# Side-chain recognition between a minibinder and a peptidase A2 domain

The target is a peptidase A2 domain-containing protein from Bacteroidota.

Target sequence: MAKIPVELIELEHHNYHLLVQGKFEDGEKGYWIIDTGASKTVFDKKLEQYYTLVEPASDEEYQSAGISEGMVETGVGELQAMAFGKLKIKAQKVALINLEHVNEIYRKYRDVRICGLLGSDLLKKYQCVIDYKYETISFSRPRK

Its site includes a helix bearing H101, V102, I105, K108 and Y109, strand residues such as L11, H17 and I97, and neighbouring loops, one carrying the acidic D35. The binder, a 73-residue chain with three helices, meets this surface mainly through helices 1 and 3 and its tail.

Starting design: NDYEEILKQMERFLKQMRRNLTNKKLKKELDKDLKKFKKLAENAKNEEDFKEAVSFFFRIVLRFLRAEANNFQ

Modelled complex:
Amino acid sequence: MAKIPVELIELEHHNYHLLVQGKFEDGEKGYWIIDTGASKTVFDKKLEQYYTLVEPASDEEYQSAGISEGMVETGVGELQAMAFGKLKIKAQKVALINLEHVNEIYRKYRDVRICGLLGSDLLKKYQCVIDYKYETISFSRPRK
Amino acid sequence: NDYEEILKQMERFLKQMRRNLTNKKLKKELDKDLKKFKKLAENAKNEEDFKEAVSFFFRIVLRFLRAEANNFQ
């Protein structure tokens, strides 16, 4: 189990979002937005050094429905292993979305990089506990 | 000023995102959000107003990202 701090960001009255910092194998850090309403974990398509592109295995699993190319470049990638505190998460498939413009805007406020969205797939797999009292998230090894 | 330029960049991003949506329900939701964002941006006079507009922008973007993530099945 690894317990790490989250940053609470109030977006509107009583509407909070949580950021958690992860660490890539090269030692670089990135912030993840925790979103229990997202079924799939999302990663920034522009951070190409941290994933390999994956052709959709089938229309059923990773088909991007209703979104054309253009502004939102989507895809599927295998994100390299990375760490949240002491816990290393294994390489896994993630949805890829270009977050370049979001990050260009966000960096003017914070010295942070938003690299992705932690979805229910990852949160469930690693048995995450989100603790608003202590402002932490814990990650545990997957159940067998 | 810097705030005005940042807010204009955010507006352009939302408009481009709207243009590329094919889901009619999401497009209608974005139309409502875009109207509110434009109002917040046009009326922003201080740092607090600016932070409100920025927070609303990220709320919109997160909703869109969540919808995209949920379409990967």
């Amino acid at each position: 189990m690894a317990k790490i701090p989250v940053e609470l960001i109030e977006l509107e009255h009583h509407n909070y979002h949580l950021l958690v910092q992860g660490k890539f194998e090269d030692g670089e850090k990135g912030y993840w937005i925790i979103d229990t309403g997202a079924s799939k974990t999302v990663f920034d398509k522009k951070l190409e050094q941290y994933y390999t592109l994956v052709e959709p295995a089938s229309d059923e699993e990773y088909q991007s429905a209703g979104i054309s190319e253009g502004m939102v470049e989507t895809g599927v990638g295998e994100l390299q292993a990375m760490a949240f505190g002491k816990l290393k998460i294994k390489a896994q498939k993630v949805a890829l979305i270009n977050l370049e413009h979001v990050n260009e805007i966000y960096r003017k406020y914070r010295d942070v990089r938003i690299c992705g969205l932690l979805g229910s797939d990852l949160l469930k797999k690693y048995q995450c506990v989100i603790d608003y009292k202590y402002e932490t998230i814990s990650f545990s090894r997957p159940r067998k | 000023n810097d705030y005005e330029e940042i807010l204009k960049q955010m507006e352009r991003f939302l408009k481009q995102m709207r243009r590329n949506l094919t889901n009619k329900k999401l497009k209608k939701e974005l139309d409502k959000d875009l109207k509110k964002f434009k109002k917040l941006a046009e009326n922003a006079k201080n740092e607090e107003d600016f932070k409100e507009a920025v927070s609303f922008f990220f709320r919109i973007v997160l909703r869109f990202l969540r919808a995209e993530a949920n379409n990967f099945q």

Every structure and binding outcome described here is a computational prediction, not a measurement.

## Trial 1: S55A and N70A

With S55A and N70A in helix 3, predicted binding is greatly improved, and this design becomes the current lead. A55 keeps the serine's contact with target L11 and adds E12, while A70 gives up hydrogen bonds to target G37 and S39. The binder shifts, perhaps freed to seat better, though neither replacement can be credited alone.

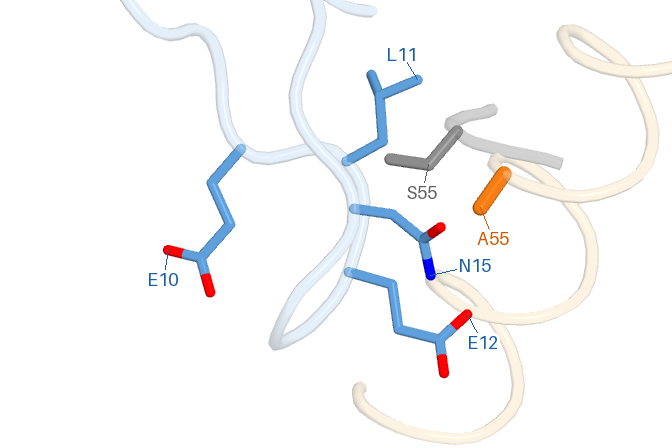
S55A beside target L11 and E12, with the old side chain gray, the new one orange and target residues blue. Here and below, any dashes link polar atoms that lie close in one sampled model; the text counts only contacts that most of the models share.

## Trial 2: L62E and A69V

L62E and A69V, also in helix 3, leave predicted binding greatly reduced, with no reliable placement of the binder. L62 normally rests against target H17 and L117, so burying a charge there is a plausible cost. Valine may also crowd a spot where A69 only grazes the target.

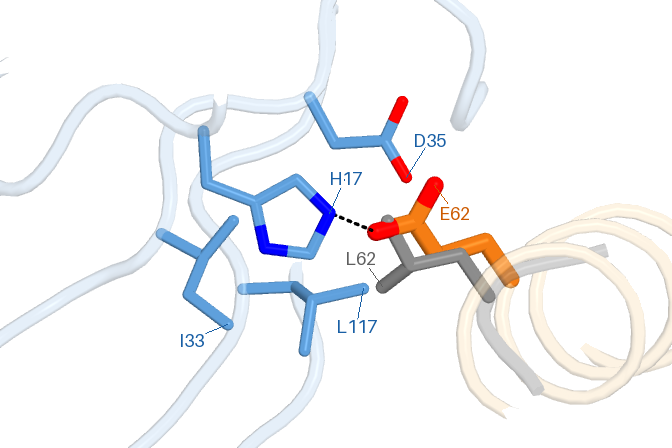
L62E near target H17, I33, D35 and L117.

## Trial 3: I6F and Q16K

Helix 1 receives I6F and Q16K, and predicted binding is improved. Neither old residue has a steady partner in the current lead. Now F6 lies against target I105, K108 and Y109, a surface suited to a broad ring, and K16 forms a salt bridge with target E69. Either may help, and both are carried forward.

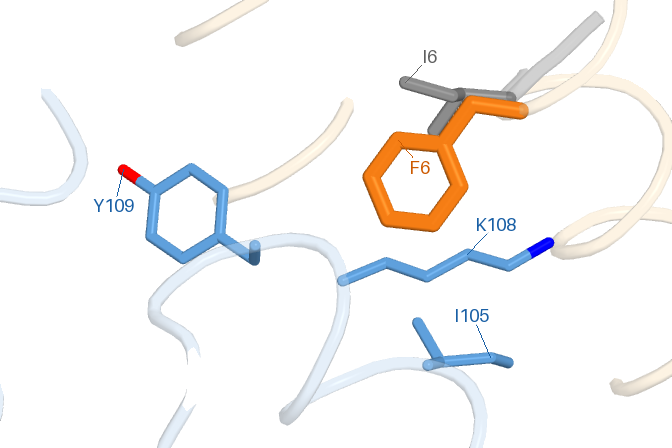
I6F beside target I105, K108 and Y109.

## Trial 4: F13H and E68V

Pairing F13H in helix 1 with E68V in helix 3 reduces predicted binding. F13 spans target H101, V102 and I105, whereas histidine retains only H101. V68 touches target I67 and I97 but cannot make the glutamate's hydrogen bonds to target Y62, S68 and the backbone of A65 and G66. Either loss could matter.

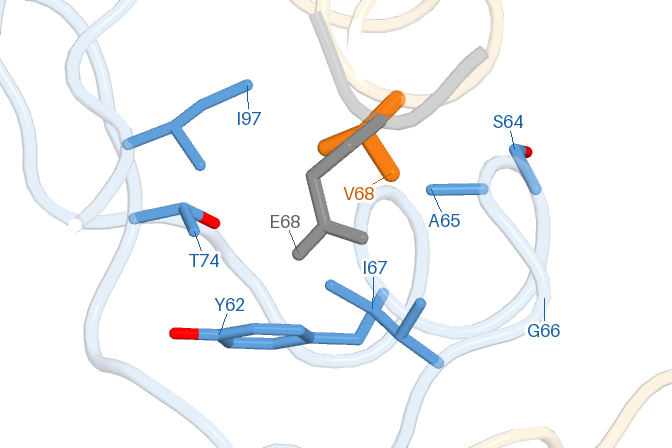
E68V among target Y62, A65, G66, I67 and I97.

## Trial 5: F6W, F13K and F57L

After F6W, F13K and F57L, predicted binding is greatly reduced. W6 loses target Y109, and K13 trades target V102 and I105 for a salt bridge with E104. L57, in helix 3, still meets target I105. Poorer packing by helix 1 may outweigh the new charge pair.

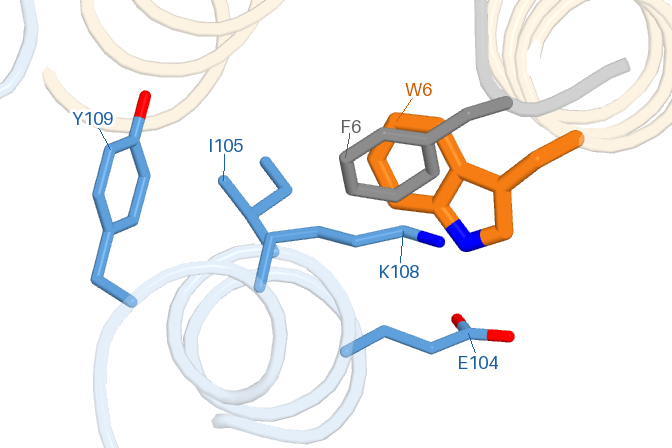
F6W beside target I105, K108 and Y109.

## Trial 6: L65I

The replacement L65I in helix 3 leaves predicted binding essentially unchanged and is not kept. Isoleucine holds target I67 and L117 while exchanging I97 and L99 for V42, suggesting that this hydrophobic patch accepts either shape.

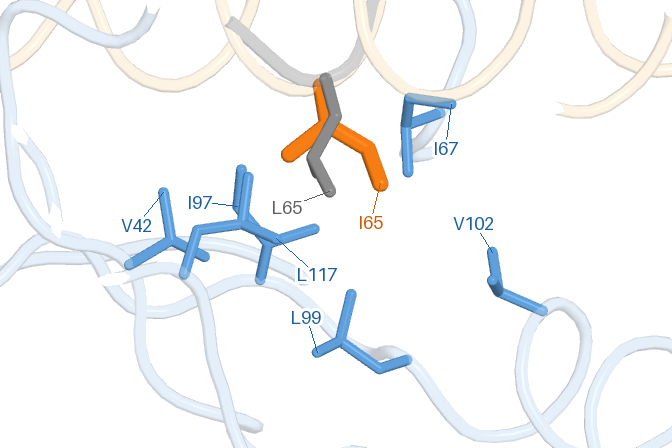
L65I among target V42, I67, I97, L99 and L117.

## Trial 7: F13W and F72I

With F13W and the tail replacement F72I, predicted binding is reduced. The binder moves, and W13, despite its size, reaches only target H101. I72 keeps target T74, G75 and A95 but loses Y62 and V76. Packing thins at both positions, so the cause is uncertain.

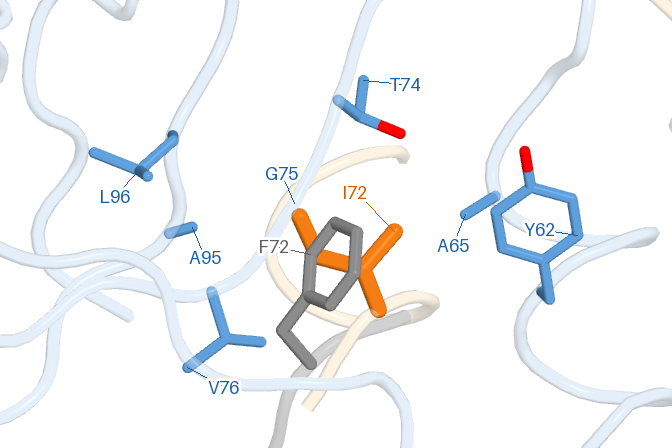
F72I near target Y62, T74, G75, V76 and A95.

## Trial 8: F13D, A69F and N71F

Combining F13D with A69F and N71F, late in helix 3, greatly reduces predicted binding. No dependable arrangement emerges, leaving only the old contacts as clues. Aspartate brings charge toward target V102 and I105, F69 may crowd target K40 and V42, and F71 removes a hydrogen bond to the backbone of target Q63.

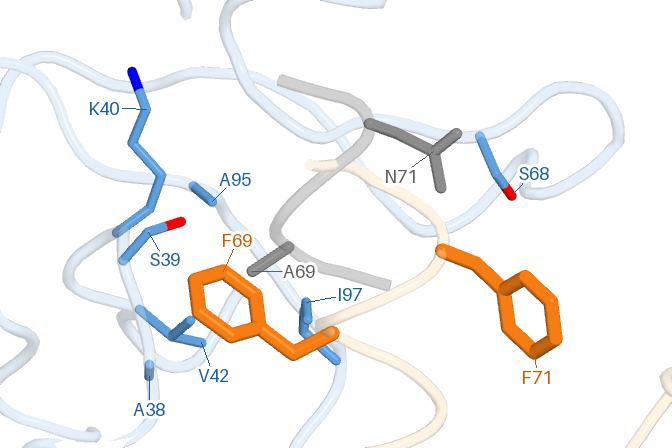
A69F and N71F with target K40, V42, A95 and I97.

## Trial 9: M17A, L26V and F72H

When M17A, L26V and F72H enter together, predicted binding is greatly reduced. In helix 1, A17 exchanges target G66 and I67 for M71, and in helix 2, V26 loses target A65. H72 hydrogen bonds to target T74 but leaves Y62, G75 and A95. Less nonpolar coverage is a possible cause.

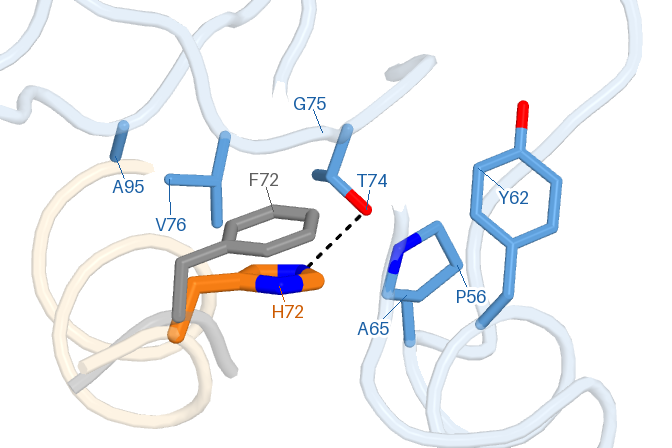
F72H near target Y62, T74, V76 and A95.

## Trial 10: F72P

F72P alone reduces predicted binding. Phenylalanine covers target Y62, T74, G75, V76 and A95, while proline merely brushes T74 and the binder shifts. The tail seems to need a larger side chain or a less constrained backbone.

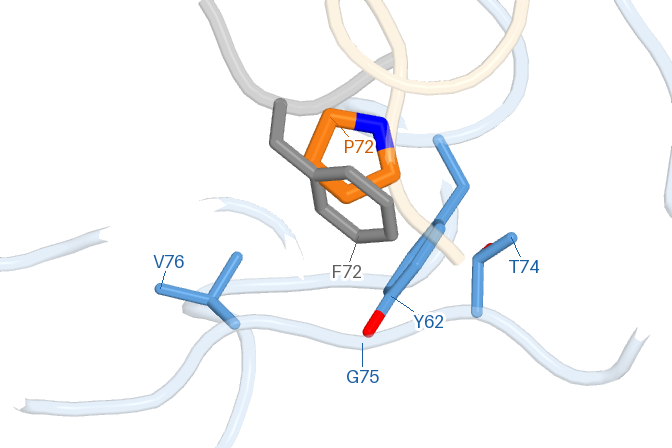
F72P near target Y62, T74, G75 and V76, with the old binder overlaid on the new pose.

## Trial 11: N23D

With N23D, in the loop after helix 1, predicted binding is reduced. The asparagine's hydrogen bond to target Q63 disappears, perhaps because aspartate lacks a side-chain donor, and no steady contact replaces it. Binder K16 also parts from target E69.

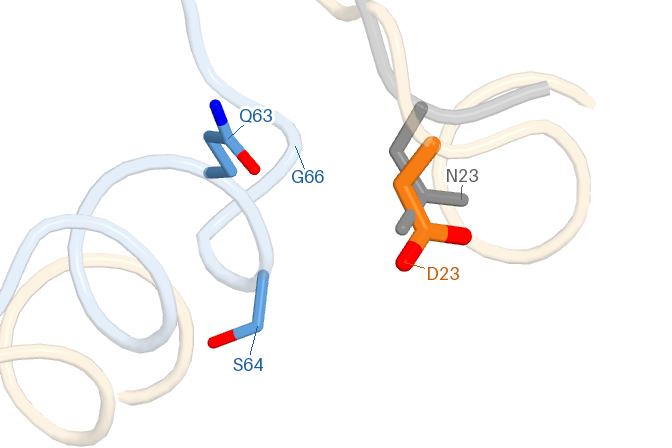
N23D beside target Q63, S64 and G66.

## Trial 12: N20T and R66H

N20T in helix 1 and R66H in helix 3 leave predicted binding greatly reduced and the binder's position uncertain. In the current lead, N20 meets target S64 and G66, and R66 forms a salt bridge with target D35. Histidine, shorter and mostly neutral, probably cannot sustain that bridge, though threonine may contribute to the loss.

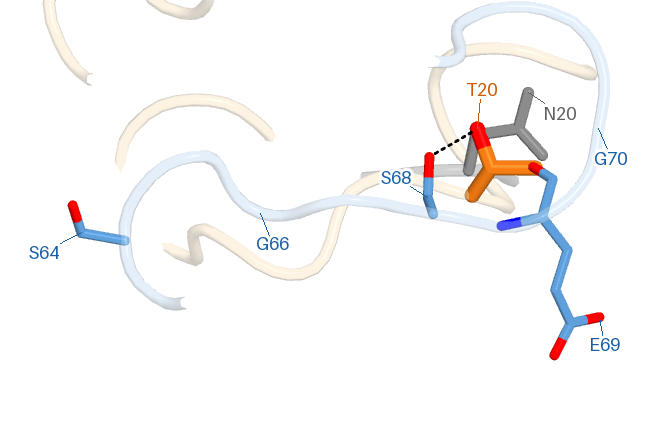
N20T near target S64, G66 and S68.

## Trial 13: N20H, F58Y and F64V

The replacements N20H, F58Y and F64V greatly reduce predicted binding and yield no trustworthy complex. In helix 3, tyrosine adds a hydroxyl where F58 nestles against target H17, I105 and Y106, and valine removes a ring from target A65 and I67. These changes, or histidine beside target G66, could each be responsible.

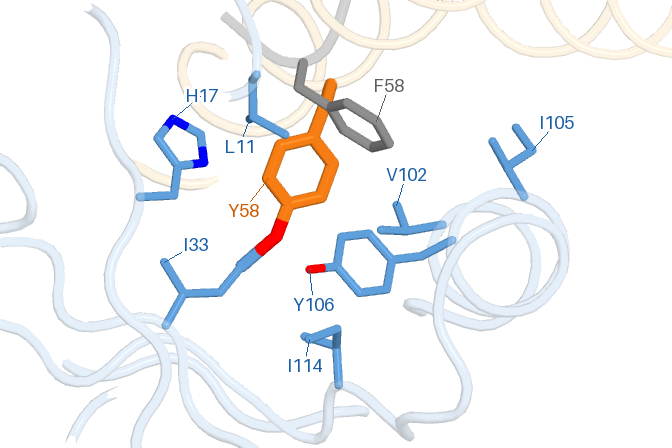
F58Y among target L11, H17, I105 and Y106.

## Trial 14: K51R

Under K51R in helix 3, predicted binding is about unchanged, and the current lead stays. Arginine preserves the charge and turns a glancing contact with target L11 into closer packing, apparently to little effect.

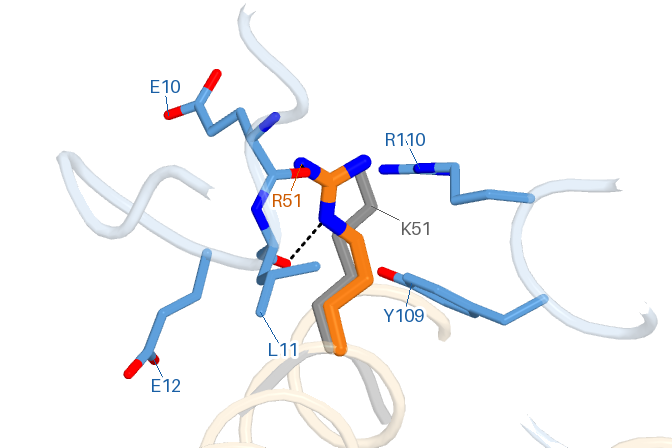
K51R near target L11, E12, Y109 and R110.

## Trial 15: F13N, K51R and E52K

With F13N, K51R and E52K, predicted binding is improved, and all three join the current lead. N13 gives up the ring's packing on target V102 and I105 but hydrogen bonds to target E104 and the H101 backbone. R51 and K52 only skim the surface around target E12. The binder shifts, and K16 loses its salt bridge. The new hydrogen bonds are a plausible explanation, but F13N is not tested alone, and K52 may suit the acidic neighbourhood.

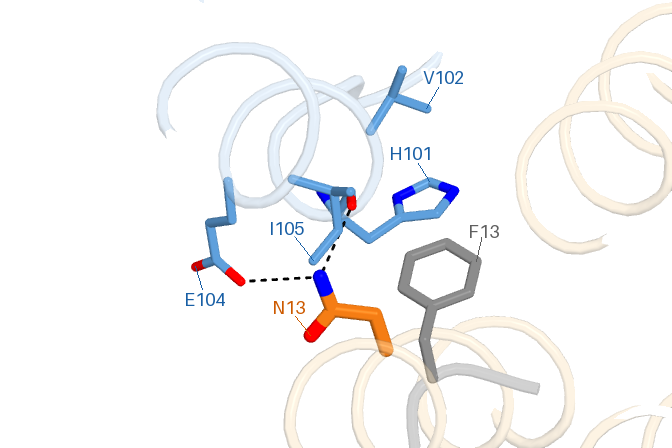
F13N beside target H101, V102, E104 and I105.

## Trial 16: N20D

N20D improves predicted binding and is retained. In the shifted binder, N20 scarcely reaches target E73, whereas D20 hydrogen bonds to target H101. A carboxylate is a good acceptor for histidine, which may explain the gain.

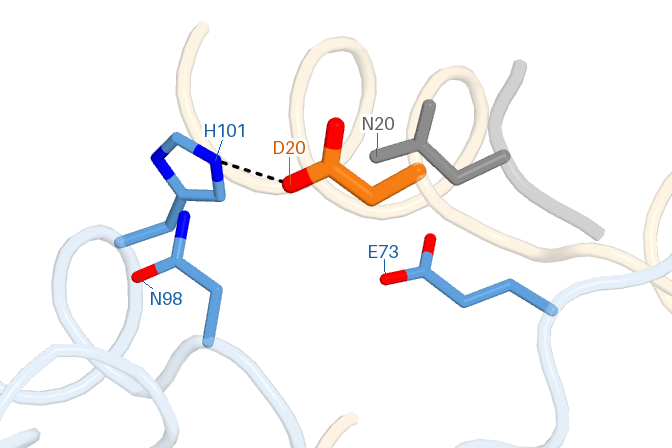
N20D near target E73, N98 and H101.

## Trial 17: M10A, D31K and F72I

Together, M10A, D31K and F72I leave predicted binding roughly unchanged and are not adopted. A10 in helix 1 still touches target I105, and position 31 in helix 2 has no steady partner either way. I72 keeps target G75 but loses A95 and I97. The contacts do not explain why this is tolerated.

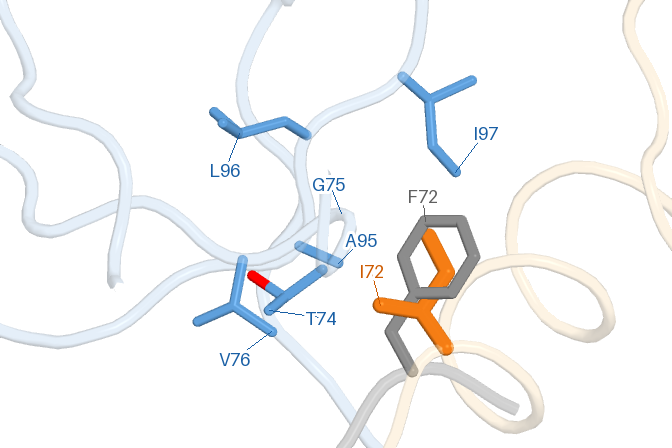
F72I near target G75, A95 and I97.

## The resulting design

The best design comes from trial 16 and carries I6F, F13N, Q16K, N20D, K51R, E52K, S55A and N70A. Its predicted binding is greatly improved over the start, and its interface is modelled with confidence.

Final sequence: NDYEEFLKQMERNLKKMRRDLTNKKLKKELDKDLKKFKKLAENAKNEEDFRKAVAFFFRIVLRFLRAEAANFQ

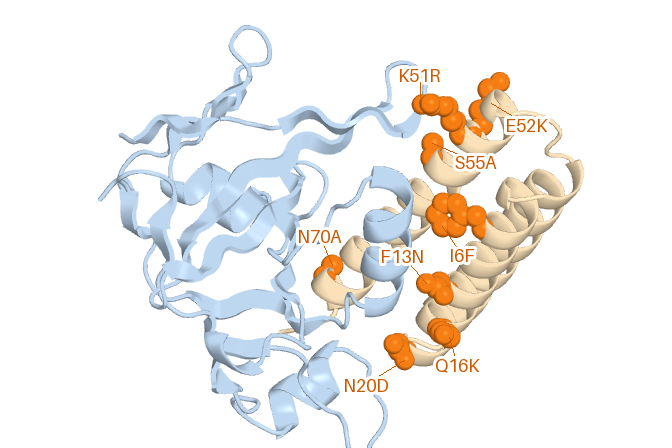
The final complex, with the target pale blue, the binder pale orange and side chains that differ from the start as orange spheres.

## What the target asks of a binder

The predictions favor a hydrophobic core. Binder F6, F50, V54, F57, F58 and V61 cover the target helix from V102 to Y109, while binder L62 and L65 lie against target H17, I97, L99 and L117. Position 65 accepts leucine or isoleucine. Position 72 suits a sizeable nonpolar residue, with isoleucine tolerated in one combination.

Around this core, they favor matched polar groups: binder D20 with target H101, binder N13 with target H101 and E104, and binder R66 with target D35. Only D20 is supported by a single replacement. Alanines at binder positions 55 and 70 are favored as a pair, and the K16 salt bridge appears dispensable.

The clearest things to avoid in the binder are proline at 72 and aspartate at 23. Combined replacements also argue, less directly, against a charge at 62, added bulk at 69, tyrosine at 58 and the loss of arginine at 66.